# Side-chain recognition at the surface of a MarR family regulator

The target was a MarR family transcriptional regulator from Eubacteriales, and the binder was a 66-residue minibinder.

Target sequence: MTIPSTIDSRHAVFGSLFLLSTKLEAIGNDFLDELTVKQWFFLAVLTTFFKEPPTVGQLAAQMGNSHQNVKQLALRLEEKGFIDIRKDTSDRRVLRIVPLEKAQEYEKLHHAKNEIFLKTLFEGFSSTELKKLQDGLASLYENLLQMQGENK

Starting binder: MTREEVEKKWQKIRKKHAKSLSSWQVFALDPMLGLHGGNSDFLEWFDEYLEELDEDLDALDDDDDD

The predicted pose of the binder on its target:
């Protein structure tokens, strides 16, 4: 039994991840009103996982991003009125990220539009194709986590 | 508990509270089991998170201000 040529697809998939990431971000940034994709993701994590305002470090850990990148996103979102950056009451060297009413209003306003974006993005995919893609991405992510732990 | 049991719990909550869950909550929570479901500590944490989420959403649905 010969192995299918899909074994050679590793290079194609690896390279495609970078191209897809860049293209999705560009298209998503044009699609989203007022926000970039990264700013949108920041707000999703902030509002979903934290009952109390997190520090920049706590938010960065949850987002899987650097402290500096998350701080820059926070500054932009503060300028746009989506969040407030406040000093911690117990340690004034610590900054806390507080979501403002505009963030909740934005999510409610754009909920249906965002669902249509996802439907369009996956047009022509069967449920089976989407499930296989989801499983493949999850397996790849788990491999990356293992590589990260082994290299530490 | 297993990844499959926790995934079933999430999908049941997602369906039960479809109108109350924000798009941000769905976006943030849908990928979690695919990305982290191989970690037993994560599964225990996420199971507890989901139970609390379900209770919080049930309380909102039962509020007299409905």
């Amino acid at each position: 039994m010969t192995i299918p040529s899909t074994i050679d697809s590793r290079h194609a998939v690896f390279g495609s991840l970078f191209l897809l990431s860049t293209k999705l971000e560009a298209i998503g940034n044009d699609f989203l009103d007022e926000l970039t994709v990264k700013q949108w993701f920041f707000l999703a994590v902030l509002t979903t996982f934290f009952k109390e305002p997190p520090t920049v470090g706590q938010l960065a850990a949850q987002m899987g991003n650097s402290h500096q990148n998350v701080k820059q996103l926070a500054l932009r979102l503060e300028e746009k009125g989506f969040i407030d950056i406040r000093k911690d009451t117990s340690d004034r060297r610590v900054l806390r990220i507080v979501p403002l009413e505009k963030a909740q209003e934005y999510e409610k306003l754009h909920h249906a539009k965002n669902e249509i974006f996802l439907k369009t993005l996956f047009e022509g995919f069967s449920s089976t194709e989407l499930k296989k893609l989801q499983d493949g991405l999850a397996s790849l992510y788990e491999n990356l986590l293992q590589m990260q732990g082994e290299n530490k | 508990m297993t990844r499959e049991e926790v995934e079933k719990k999430w999908q049941k909550i997602r369906k039960k509270h479809a109108k109350s869950l924000s798009s941000w909550q769905v976006f943030a929570l849908d990928p979690m089991l695919g990305l982290h479901g191989g970690n037993s500590d994560f599964l225990e944490w996420f199971d507890e998170y989901l139970e609390e989420l379900d209770e919080d959403l049930d309380a909102l649905d039962d509020d007299d201000d409905d």

The site comprised three helical stretches of the target, W40 to F49, A103 to H111 and Q134 to L145, together with loop residues F50 and K51. All structures and binding outcomes here were predictions, untested by experiment. Each step made substitutions in the reference, meaning the best binder so far.

Step 1. The A28->D variant was predicted to bind the target worse. Binder A28, in the second helix, had rested against target T48 and F49, and the variant could not be placed reliably. Burying a carboxylate beside an aromatic ring was probably costly.

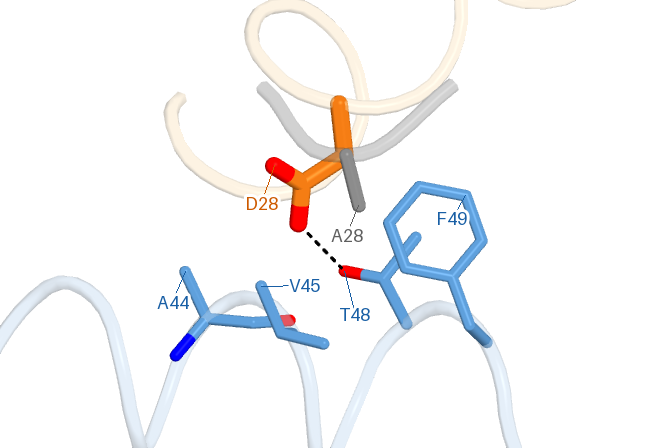
A28->D near target A44, V45, T48 and F49, with the old side chain gray, the new one orange and target residues blue. Each close-up shows one of several predicted models, with close polar atoms joined by dashes; the text counts only contacts that most of the models share.

Step 2. Q25->S/D56->S compromised predicted affinity. Binder Q25 had only grazed target T48, while D56, in the third helix, had formed a salt bridge with target K51. Serine shortened both side chains and removed the charge, but the binding geometry became uncertain and neither substitution could be singled out.

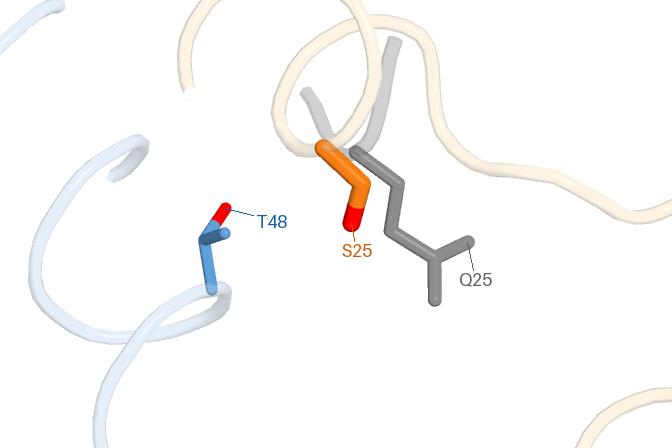
Q25->S beside target T48.

Step 3. Following E7->A/L21->F/Q25->L/E52->R, the target was expected to be bound worse than by the reference. The first three positions had made only marginal contacts. Binder E52 had paired with target K51, so arginine may have turned attraction into repulsion, although no dependable model emerged to show it.

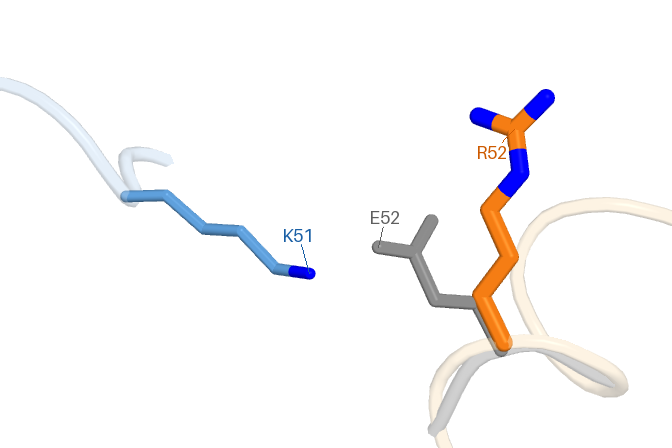
E52->R beside target K51, overlaid on the reference pose.

Step 4. Taken on its own, W24->R appeared to disfavor binding in the prediction. Binder W24, early in the second helix, had lain among target W40, L43, A44, T47, A103 and E107. The variant had no clear placement, suggesting that a flexible cation could not replace the broad indole ring, even near a glutamate.

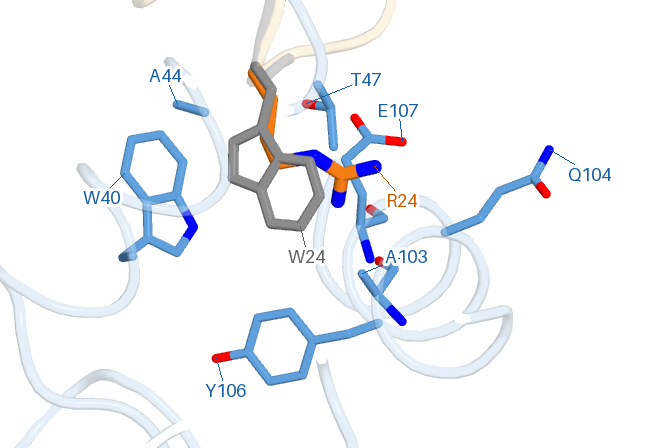
W24->R among target W40, A44, T47, A103 and E107, overlaid on the reference pose.

Step 5. The binder bearing L35->Q was predicted to engage the target less tightly than the reference. Binder L35, late in the second helix, had leaned on target Y141. A polar amide presumably suited that ring less well, though the resulting arrangement was unresolved.

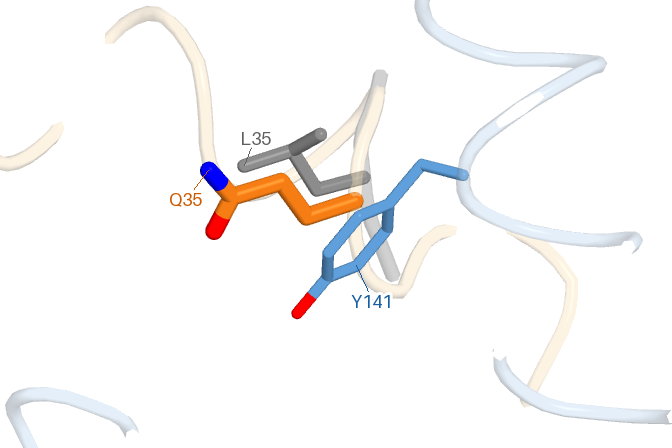
L35->Q beside target Y141, overlaid on the reference pose.

Step 6. The W24->F/A28->N/Y49->M/D56->P variant was also computed to bind worse. It shrank the ring at binder position 24, made position 28 polar, and removed the groups by which Y49 and D56 had held the target's T48 backbone and K51. Proline could also have strained the third helix. No trustworthy complex was available to separate these effects.

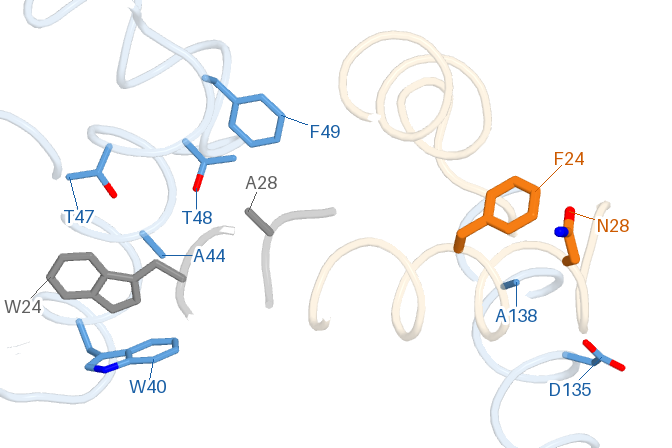
W24->F/A28->N overlaid on the reference pose, with target W40, A44, T47, T48 and F49 among the residues drawn.

Step 7. S22->T/A28->I/G38->K/D56->R boosted predicted affinity and became the reference. Binder I28 kept alanine's contacts and also reached target F41, A44 and V45, plausibly filling unused hydrophobic space. In the binder's loops, K38 gained a salt bridge with target E142, and T22 lay against target E107 as serine had. The bridge from position 56 to target K51 was lost, as was the contact of binder L29 with target F49. Isoleucine and lysine both offered explanations, but neither was tested alone.

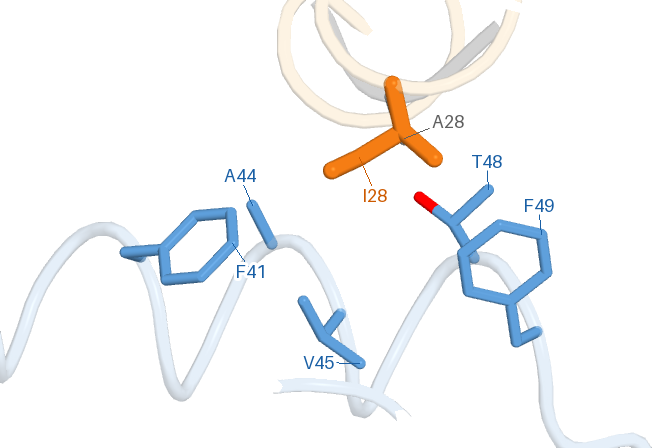
A28->I among target F41, A44, V45, T48 and F49.

Step 8. Following R56->H, the target was predicted to be bound worse, and the binder's placement became doubtful. Binder R56 had scarcely met target K51, so the contacts did not explain the decline.

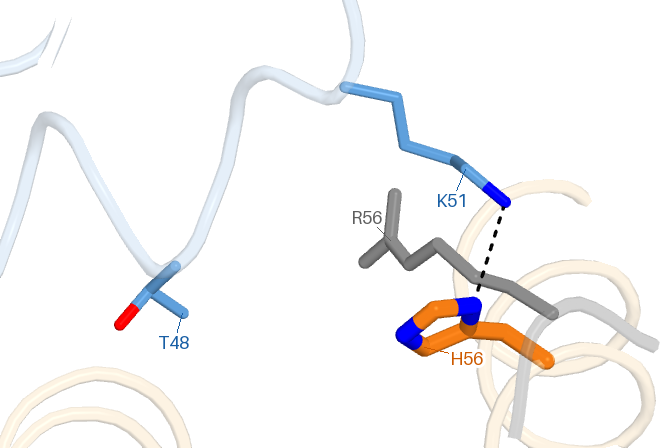
R56->H near target T48 and K51.

Step 9. Taken together, L35->V/Y49->G appeared to disfavor binding strongly in the calculation, which settled on no convincing complex. Binder L35 had touched target A138 and Y141, and valine offered less reach. Glycine removed the ring and hydroxyl of binder Y49 and may have loosened the third helix.

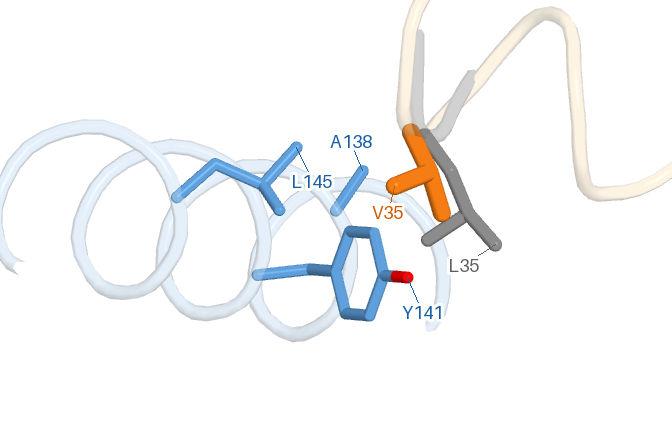
L35->V near target A138, Y141 and L145, overlaid on the reference pose.

Step 10. The binder bearing S23->L/W24->T/M32->F/L35->F was predicted to engage the target far less tightly. Leucine removed the hydroxyl with which binder S23 had bonded to target E107, and threonine replaced the extensively packed tryptophan. The phenylalanines added bulk where M32 had met target F49 and L35 had met target Y141. With the geometry uncertain, any of these could have contributed.

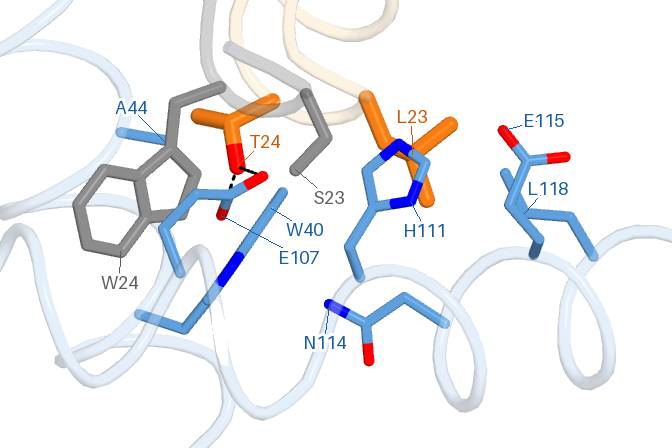
S23->L/W24->T with target W40, A44, E107 and H111 among the residues drawn.

Step 11. The Y49->P variant was computed to bind far worse and could not be positioned with confidence. Binder Y49 had hydrogen-bonded to the backbone of target T48. Proline removed both that bond and the ring, and, lacking an amide hydrogen, probably disturbed the third helix.

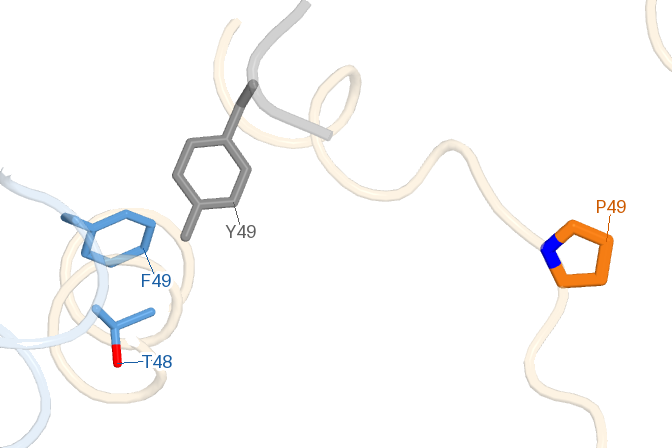
Y49->P near target T48 and F49, overlaid on the reference pose.

Step 12. P31->M/Y49->F greatly boosted predicted affinity and was carried forward. Binder P31 had made no lasting contact, whereas methionine reached target F41 and may have regularized the second helix. The binder's new F49 exchanged the backbone hydrogen bond for packing against the target's own F49, so the hydroxyl was dispensable in this setting. Binder W24 gained target Y106, K38 traded target E142 for a hydrogen bond to S139, and L35 lost target A138. The credit could not be divided between the two substitutions.

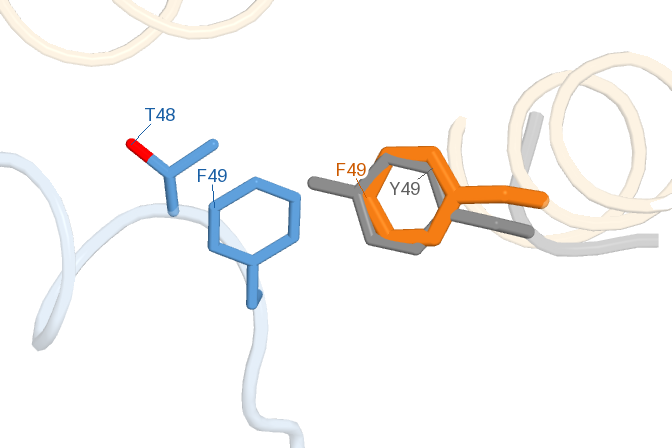
Y49->F beside target T48 and F49.

Step 13. Following W24->A/M31->L/K38->E/N39->S, the target was expected to be bound worse. Binder A24 retained target W40, A44 and E107 but lost L43, A103 and Y106. E38 gave up lysine's contacts with target D135, A138 and S139, perhaps repelled by this acidic stretch. L31 still met target F41, and position 39 lost only a glancing contact. Binder S23 also lost its backbone bond to target E107, and I28 no longer reached target V45. Positions 24 and 38 seemed the likeliest causes.

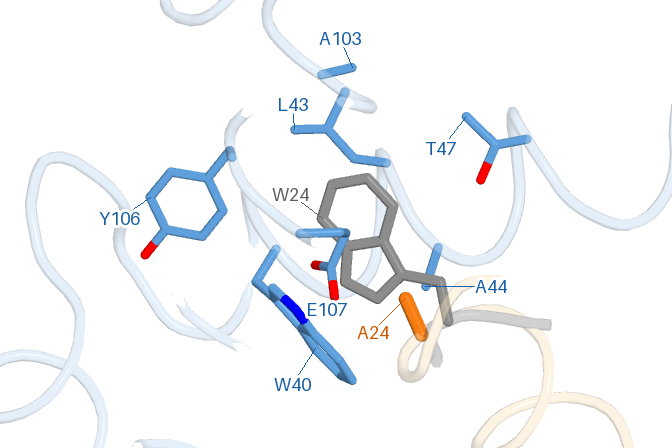
W24->A among target W40, L43, A44, A103, Y106 and E107.

Step 14. Taken on its own, D66->R appeared binding-neutral in the prediction and was not retained. Neither side chain at the binder's C-terminus made steady contact with the target, consistent with the charge reversal mattering little.

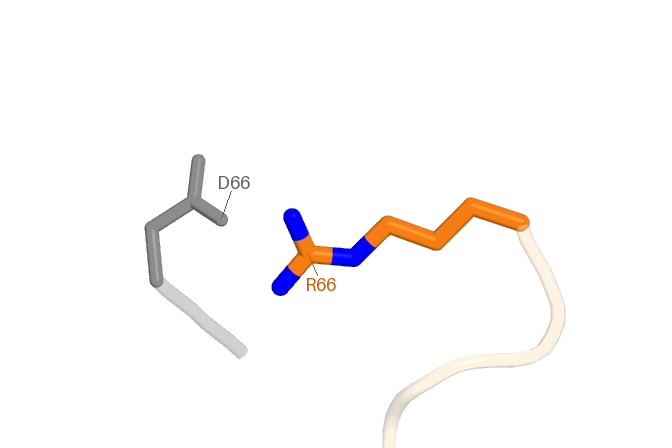
D66->R with the old binder overlaid on the new pose and no target residue close enough to draw.

Step 15. The binder bearing H36->R was predicted to engage the target more tightly and became the reference. Binder H36, in the second helix, had touched target Y141. Arginine kept that contact, extended to target L145 and formed a salt bridge with target E142. Its long aliphatic stem and charged tip apparently suited a patch where hydrophobic and acidic residues adjoined.

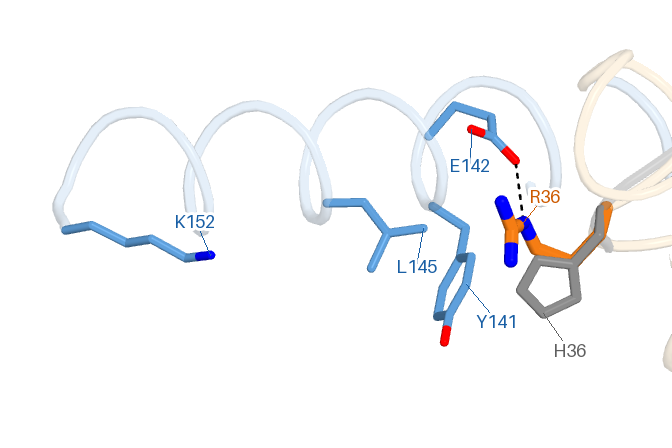
H36->R near target Y141, E142 and L145.

Step 16. The S23->H/F27->M/M32->V/R36->I variant was computed to bind far worse, in a shifted pose. Binder I36 lost all of arginine's contacts, and M27 kept target W40 but lost F41. H23 moved its side-chain hydrogen bond from target E107 to H111, while V32 still met target F49. Binder T22, I28 and K38 also shed contacts. Losing arginine plausibly contributed, given the preceding step, but the other substitutions may have mattered too.

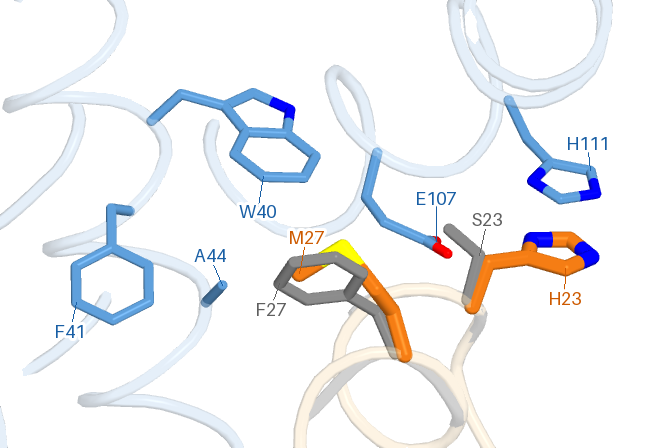
S23->H/F27->M near target W40, F41, E107 and H111.

Step 17. S20->T left predicted affinity about the same and was not retained. At this position in the binder's first helix, neither serine nor threonine made sustained contact with the target.

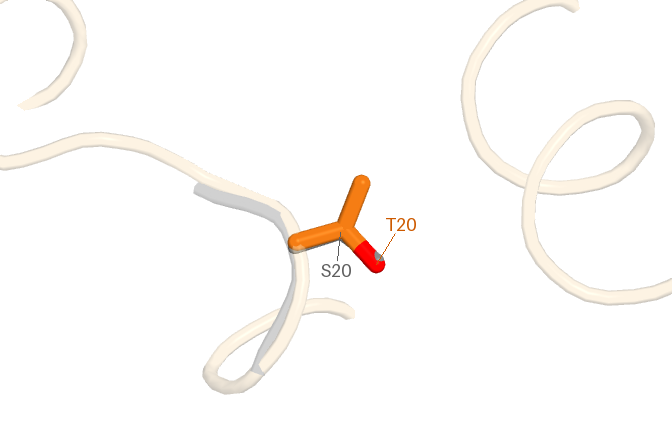
S20->T, with no target residue close enough to draw.

The best design overall was that of step 15, carrying S22->T/A28->I/P31->M/H36->R/G38->K/Y49->F/D56->R. It had a confidently modelled interface and was predicted to bind far better than the starting binder.

Final binder: MTREEVEKKWQKIRKKHAKSLTSWQVFILDMMLGLRGKNSDFLEWFDEFLEELDERLDALDDDDDD

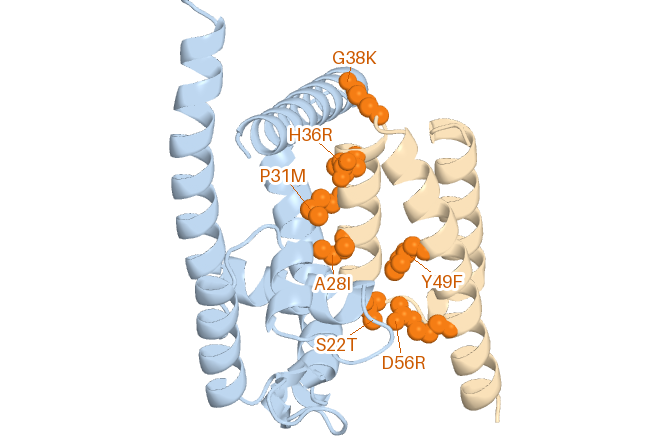
The final complex, with the target pale blue, the binder pale orange and side chains differing from the start as orange spheres.

Against this target, the predictions favored a hydrophobic face on the binder's second helix. Tryptophan at 24 occupied the site between target W40 and Y106. F27, I28, M31 and M32 covered the surface from target W40 to F49, and L35 met target Y141. From the third helix, binder W45 and F49 added aromatic packing on target F49.

At the edges, the favored designs had serine at 23 bonding to target E107, arginine at 36 pairing with target E142, and lysine at 38 near target D135 and S139. Arginine at 56, which finally reached the target's F50 backbone and K51, was preferred to histidine. Of the retained substitutions, only H36->R was shown to help by itself.

The predictions argued against arginine at 24, aspartate at 28, glutamine at 35 and proline at 49. Less directly, they discouraged smaller residues at 24 and an acid at 38. The substitutions at 20 and 66, away from the interface, made little predicted difference.